# Mutating a minibinder against a probable molybdenum cofactor guanylyltransferase

The target is a probable molybdenum cofactor guanylyltransferase from Desulfobacterales.

Target sequence: MPEIKPLIENQFQYQCGAIVLSGGLNTRMAGRNKAFLRVGGRSILERLLNCLKSKFEEILLVTRQPEVYADIPIRVVRDLYKDRSSLTGIHAGLKQSRAEYAFVVPCDTPFLLPAVIQLLIDTLTSDVDVVVPHVNGHYEPLCAIYSKRCIPFIETQLNRENYRIYDFFDLVNIKTLSTKQIASVDPDFISFFNVNTPEKHVFSHNLVQAIGGE

Starting binder sequence: DLARARALGRVALDFYRSSTDFRDALFAKRMLIRLYRETGDEEFFGPILEEVGKFNPDDYHYDTRGQ

Predicted starting complex, target first:
Amino acid sequence: MPEIKPLIENQFQYQCGAIVLSGGLNTRMAGRNKAFLRVGGRSILERLLNCLKSKFEEILLVTRQPEVYADIPIRVVRDLYKDRSSLTGIHAGLKQSRAEYAFVVPCDTPFLLPAVIQLLIDTLTSDVDVVVPHVNGHYEPLCAIYSKRCIPFIETQLNRENYRIYDFFDLVNIKTLSTKQIASVDPDFISFFNVNTPEKHVFSHNLVQAIGGE
Amino acid sequence: DLARARALGRVALDFYRSSTDFRDALFAKRMLIRLYRETGDEEFFGPILEEVGKFNPDDYHYDTRGQ
């Protein structure tokens, strides 16, 4: 295992919030809001918020339909662009966040591990604009930390109707986390599992039941 | 418990076989390998390990999930 050296321990813990994306292209599955699908005895959103509350004081949910989340005690903000995408959601969350940095995750993430979040936070330094896993040759831009400094670069992309998240990465200072680094805290890479098909929903439920979970 | 490990193994194997996404397939493969290492259950997991040992990243797509 390569040694992971925290650059500034816990200094960024209080400078980082969380952004939950709900309102992109993949909010619904078979006519149902994915956030409210049940995995074991709890909804996906309930599982995700339990994880995030252990790490963050500020948690924002970005949506085009805030009325859907009215009964959930979480700050809800609107997407600011008309077009639906994950990048517009990241933008809206960063713009409306009180925190300088934000961990971004989609609402269909039932098995996010706090240890993965902590690893990302521990990688932050004052000059880093993005901390992102790069696992087996692929970025995980929807399990990553972004600085508000990304906003002008994101706006340039959005104004050109370019919704590909990682296209601005060459313009900012990024730090990546390798497969080996992620595996040290998440050997099954379960944090990156998203429920985006009925088959994956069934699998997620069966997984929780097989391990005796809720 | 061996019975529960086999039950979880069946769930993971079914998911592995149906996956077209690189991350999903790799996730399932890694879980199956870990279950074998934890149980030593050669009868159940041996053939499974041979199957997932043929895993080739080039056979799969990468789903950008929400991009």

All structures and binding effects described here are predicted, not measured.

## F15R/R30Y

With F15R/R30Y, predicted binding is much weaker than for the starting design, which remains the parent sequence. In the parent, F15 on helix 1 lies against target F193, K200 and F203, while R30 on helix 2 rests on target F189. The variant cannot be placed reliably. Putting a charge into the aromatic patch around position 15 is a plausible cause, although the two mutations are not separated.

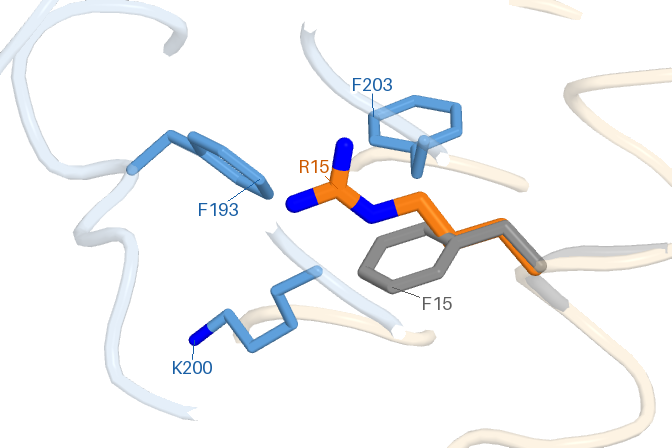
F15R overlaid on the parent's pose, with the old side chain gray, the new one orange, and target F193, K200 and F203 blue. These views use one predicted model apiece and draw its polar contacts as dashes; the text counts only contacts that most of the models share.

## F27H/R34H

F27H/R34H comes out behind in the prediction. On the parent's helix 2, F27 contacts target D188, F189, I190 and F203, and R34 forms a salt bridge with D188. The variant's binding geometry is uncertain. Histidine is more polar than phenylalanine, and shorter and less often charged than arginine, so either replacement could be costly.

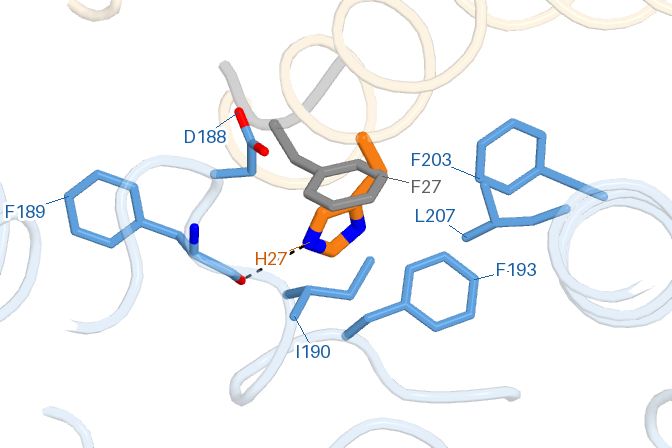
F27H among target D188, F189, I190, F193, F203 and L207.

## M31H/R65H

The predicted effect of M31H/R65H is negative. The parent's M31, on helix 2, touches target L207, and its loop residue R65 hydrogen-bonds to target N194. No dependable pose emerges for the variant. A rigid, polar ring may suit the leucine less well than flexible methionine does, but the loop mutation could also contribute.

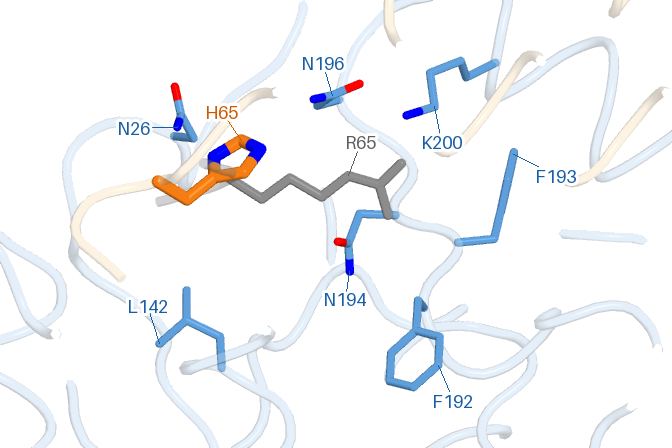
R65H superimposed on the parent's pose, near target L142, N194 and N196.

## A12L/R65M

A12L/R65M leaves predicted binding about the same and is not kept. On helix 1, leucine reaches target F203, which alanine only grazes. M65 gives up the hydrogen bond to target N194 and settles against target L25, while binder M31 moves from target L207 to D188. These changes may offset one another, or each may matter little.

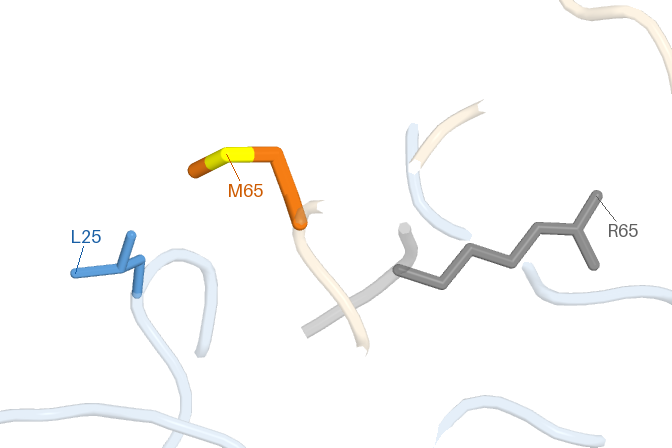
R65M beside target L25, with the parent overlaid on the new pose.

## R4Q/G66I

R4Q/G66I draws level with the parent sequence in the prediction, and the parent stays. Binder position 4, on helix 1, only brushes target A210 with either side chain. In the loop, I66 skims target L142, Y163, R164 and I165, where glycine has no lasting contact, and binder D63 loses its hydrogen bond to target N196. Neither new side chain engages firmly, which may explain the tie.

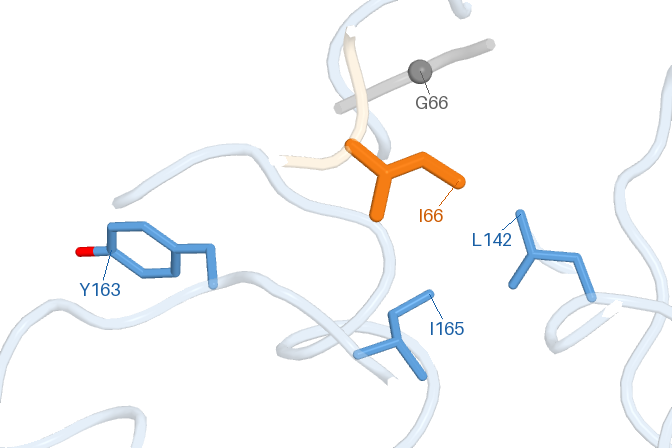
G66I near target L142, Y163 and I165, with the parent overlaid on the new pose.

## A12Q/R34K

Predicted binding is weaker for A12Q/R34K. There is no trustworthy pose, so any explanation rests on the parent's contacts. Glutamine would bring a polar amide close to target F203. Lysine keeps the charge that R34 offers target D188, but has less reach and lacks arginine's forked hydrogen-bonding group. Either could account for the loss.

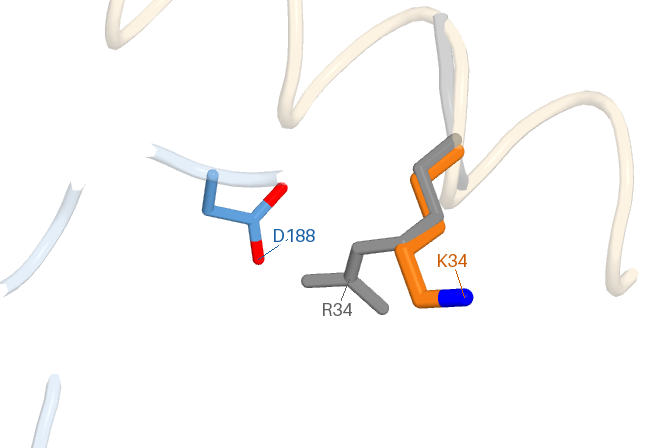
R34K placed on the parent's pose, beside target D188.

## R4Y/A12L

For R4Y/A12L the predicted effect is neutral, and neither mutation is carried forward. Y4, like arginine, makes only glancing contact with target A210. L12 again meets target F203, and binder M31 again trades target L207 for D188, while binder R34 loses its packing against D188. Extra bulk at position 12 seems to rearrange this interface without improving it.

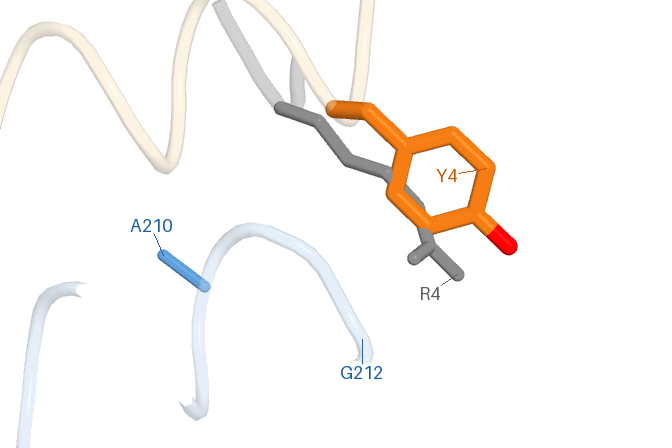
R4Y next to target A210 and G212.

## R23A/R30Y

R23A/R30Y makes little difference to predicted binding, so the parent sequence stands. Alanine removes the salt bridge from helix 2 to target E140, and tyrosine takes over arginine's contact with target F189. Binder R4, L8 and F27 gain packing on target I211, L207 and F193, respectively, while binder D63 loses its bond to target N196. The added packing may compensate for the missing bridge. Tolerance of R30Y here also points to F15R as the likelier problem in F15R/R30Y.

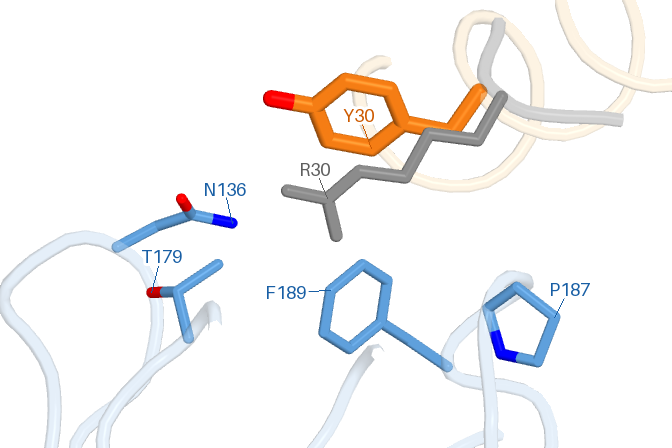
R30Y with target N136, T179, P187 and F189.

## R34H/Q67L

The prediction puts R34H/Q67L behind the parent sequence. The variant's placement is unresolved. In the parent, terminal Q67 scarcely reaches target P141, I165 and Y166, whereas R34 pairs with target D188. Every variant replacing R34 so far has fallen behind, suggesting that this salt bridge matters, though each carries a second mutation.

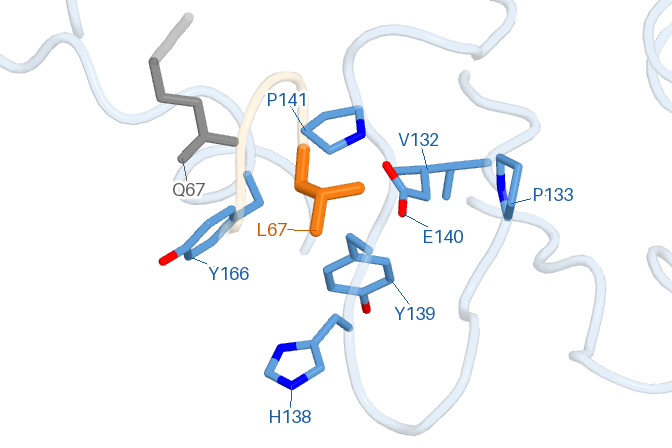
Q67L laid over the parent's pose, near target H138, P141 and Y166.

## L8I/R30N

Predicted binding is much stronger with L8I/R30N, which becomes the parent sequence. On helix 1, I8 keeps leucine's contact with target A210 and adds I211. N30 lets go of target F189 and finds no stable partner.

The binder also shifts. Its V11 gains target L207, its F27 exchanges target D188 for F193, its M31 moves from target L207 to D188, and its Y62 stops packing against target H138. Branching at position 8, a shorter side chain at 30, or both may let the helices sit better on the hydrophobic surface.

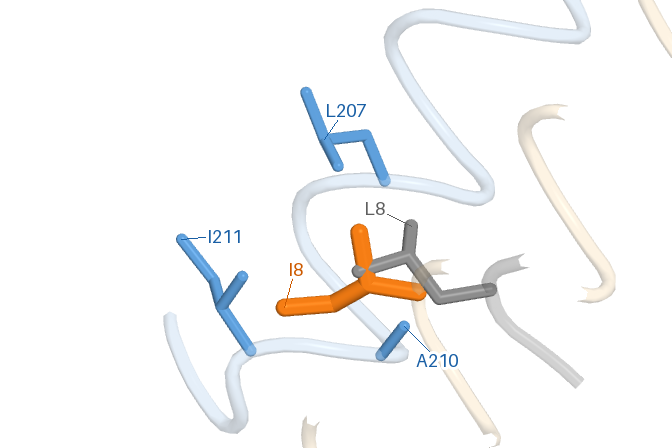
L8I beside target L207, A210 and I211.

## A12L/R23N

A12L/R23N has a large negative predicted effect relative to the new parent. L12 contacts target F203, but N23 cannot keep the salt bridge to target E140. Binder F27, M31 and R34 lose packing on target F193, F203 and P187, respectively. Both A12L and removal of R23 were tolerated in earlier pairs, so the shifted pose may depend more on the bridge or leave less room for leucine.

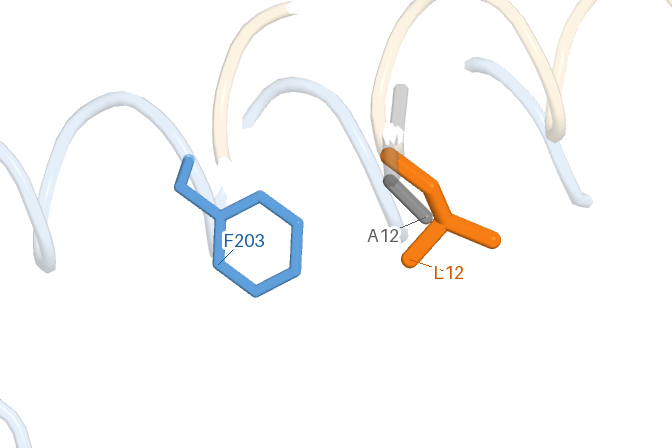
A12L next to target F203.

## F15Y/Q67L

F15Y/Q67L weakens predicted binding. Y15 retains target K200 and F203 but loses F193, and binder D24 no longer packs against K200. Binder position 67 has no persistent contact before or after. The added hydroxyl is therefore the likelier cause, consistent with a site that prefers a nonpolar ring.

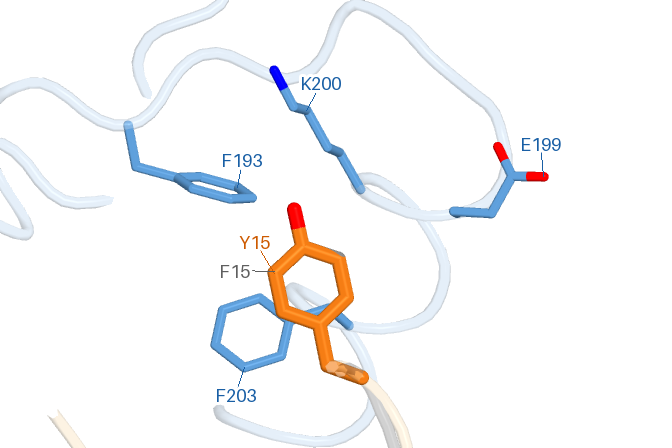
F15Y among target F193, E199, K200 and F203.

## F27Y/M31V

F27Y/M31V comes out far behind in the prediction. Y27 keeps target I190 and F203 but contacts D188 in place of F193, and the shorter V31 no longer reaches F203. Binder Y62, D63 and R65 gain contacts with target H138, N196 and N194, respectively. These loop gains apparently cannot make up for poorer hydrophobic packing along helix 2.

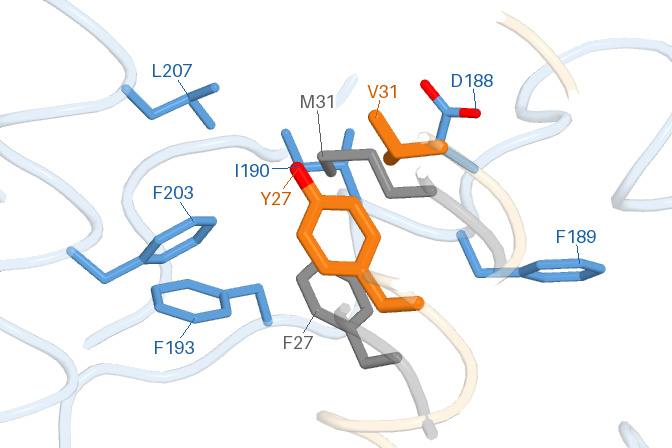
F27Y/M31V with target D188, I190, F193, F203 and L207.

## S18I/F27M

S18I/F27M comes out ahead in the prediction, and both mutations join the parent sequence. On helix 1, I18 rests against target E199, which serine hardly reaches. M27 preserves phenylalanine's contacts with target I190, F193 and F203, so an aromatic ring appears unnecessary here. Binder F22 gains target N136 and H138, and binder R23 gains target F192, although binder M31 loses target F203. The benefit could come from isoleucine's larger surface, methionine's flexibility, or both.

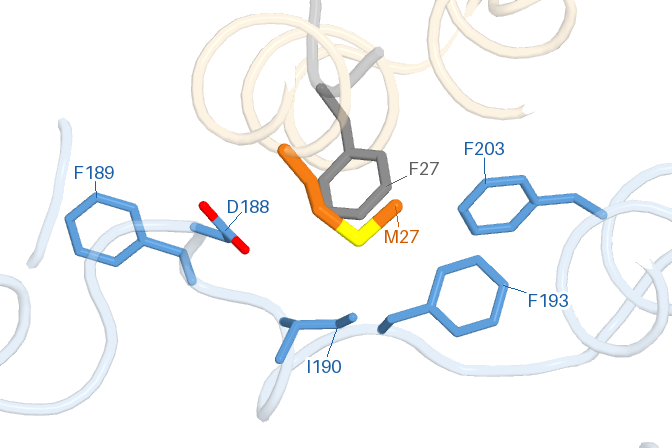
F27M among target D188, F189, I190, F193 and F203.

## R23I/R34Y

With R23I/R34Y, predicted binding is weaker than for the updated parent. I23 loses the salt bridge to target E140 and only brushes F192, while Y34 disengages from target P187 and D188. Helix 2 finds other contacts, including a hydrogen bond from N30 to the backbone of target P187, but these seem a poor exchange for pairing with the acidic residues.

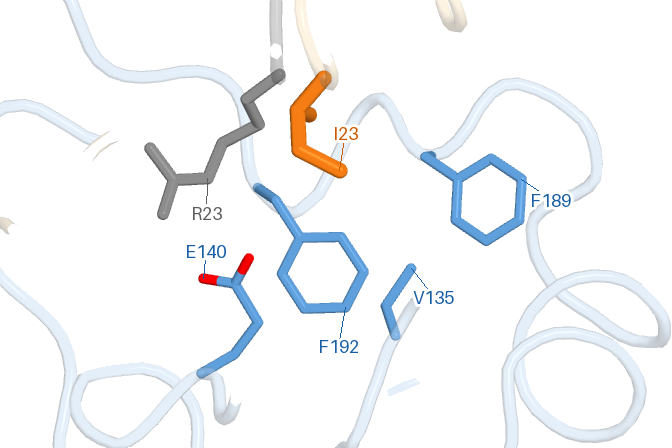
R23I near target V135, E140, F189 and F192.

## R23K/G66Y

Predicted binding is essentially unchanged by R23K/G66Y, which is not adopted. K23 keeps the bridge to target E140 but loses F192. Y66 nestles against target P106, D108, L142 and N194 and hydrogen-bonds to D108 and N196, contacts that glycine lacks. Meanwhile, binder F22 leaves target H138, and binder Y62 loses its hydrogen bond to target E140. Those losses, or the cost of ordering a flexible loop, may cancel the gain.

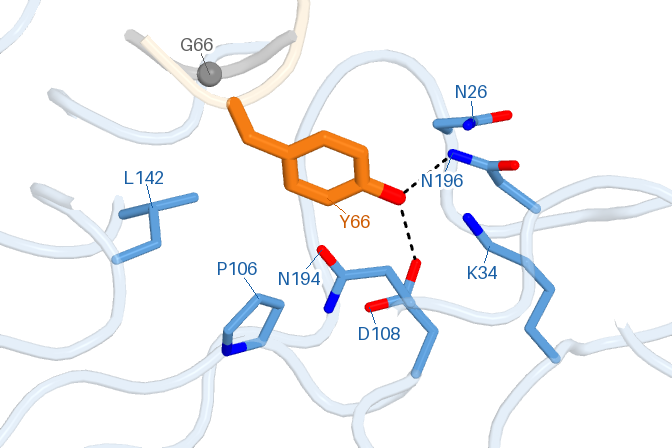
G66Y with target P106, D108, L142, N194 and N196.

## R23K/D24Y

The predicted effect of R23K/D24Y is negative. K23 holds target E140 and F192 and adds a hydrogen bond to the F192 backbone. On helix 2, Y24 touches target F193 and K200 and bonds to the backbone of N194, but forfeits aspartate's salt bridge with K200. Binder F22, N30 and Y62 also lose contacts. Because R23K is tolerated alongside G66Y, the missing negative charge at position 24 is the more likely explanation.

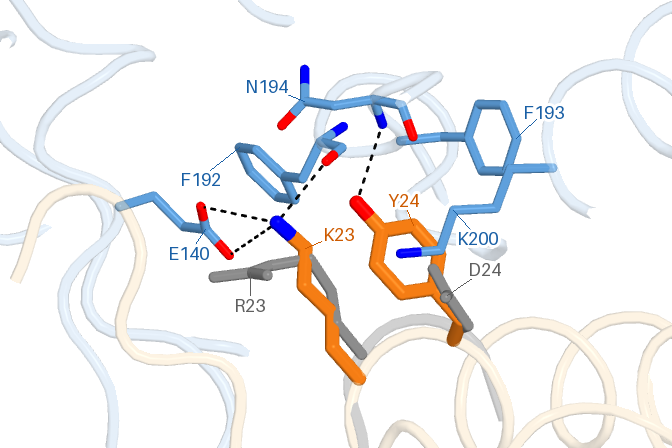
R23K/D24Y beside target E140, F192, F193, N194 and K200.

## R4Q/R23K

R4Q/R23K ties with the parent sequence in the prediction and is not retained. Q4 keeps the hydrogen bond to the backbone of target I211 without arginine's packing, and K23 again pairs with target E140 while losing F192. Binder F22 loses target H138, and binder R65 approaches the like-charged target K34. Preserving the hydrogen bond and salt bridge may be enough to absorb these changes.

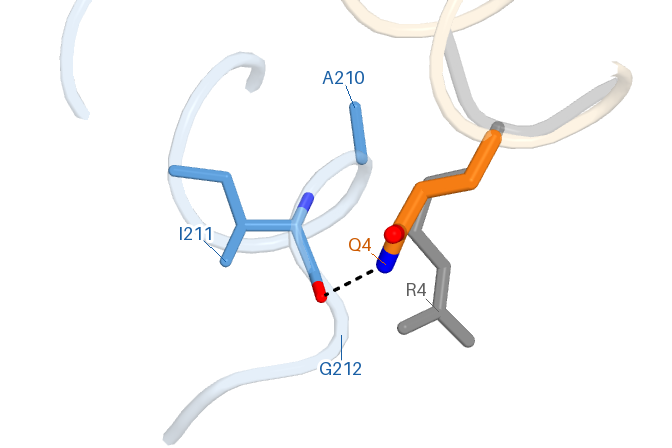
R4Q near target A210, I211 and G212.

## What this target wants from a binder

The best design overall carries L8I/S18I/F27M/R30N. Its interface is confidently modelled, and its predicted binding is much stronger than that of the starting design.

Final binder sequence: DLARARAIGRVALDFYRISTDFRDALMAKNMLIRLYRETGDEEFFGPILEEVGKFNPDDYHYDTRGQ

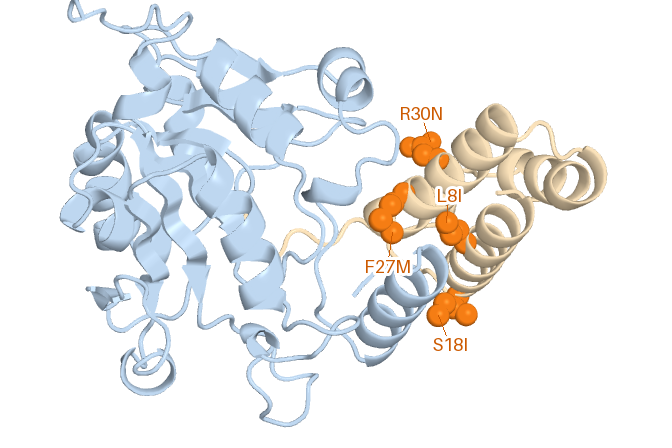
The final complex, with the target pale blue, the binder pale orange, and the side chains of L8I/S18I/F27M/R30N as orange spheres.

The predictions favor a nonpolar binder face over target I190, F193, F203, L207, A210 and I211, supplied by I8, V11, F15, M27 and M31. They favor isoleucine at 8 together with a small polar residue at 30, and isoleucine at 18 together with methionine at 27. Within each pair, the individual contributions are unknown.

Around that face, they favor complementary charges: binder R34 for target D188, binder D24 for target K200, and arginine or lysine at binder position 23 for target E140.

Judging from paired mutations, the changes to avoid are polar or charged groups at binder positions 15 and 27, histidine or valine at 31, and replacement of D24 or R34. Once L8I/R30N is present, an uncharged residue at 23 is also disfavored. Extra bulk at 12 and added contacts from the terminal loop bring no net predicted gain in these variants, so preserving the helices' packing and salt bridges takes priority.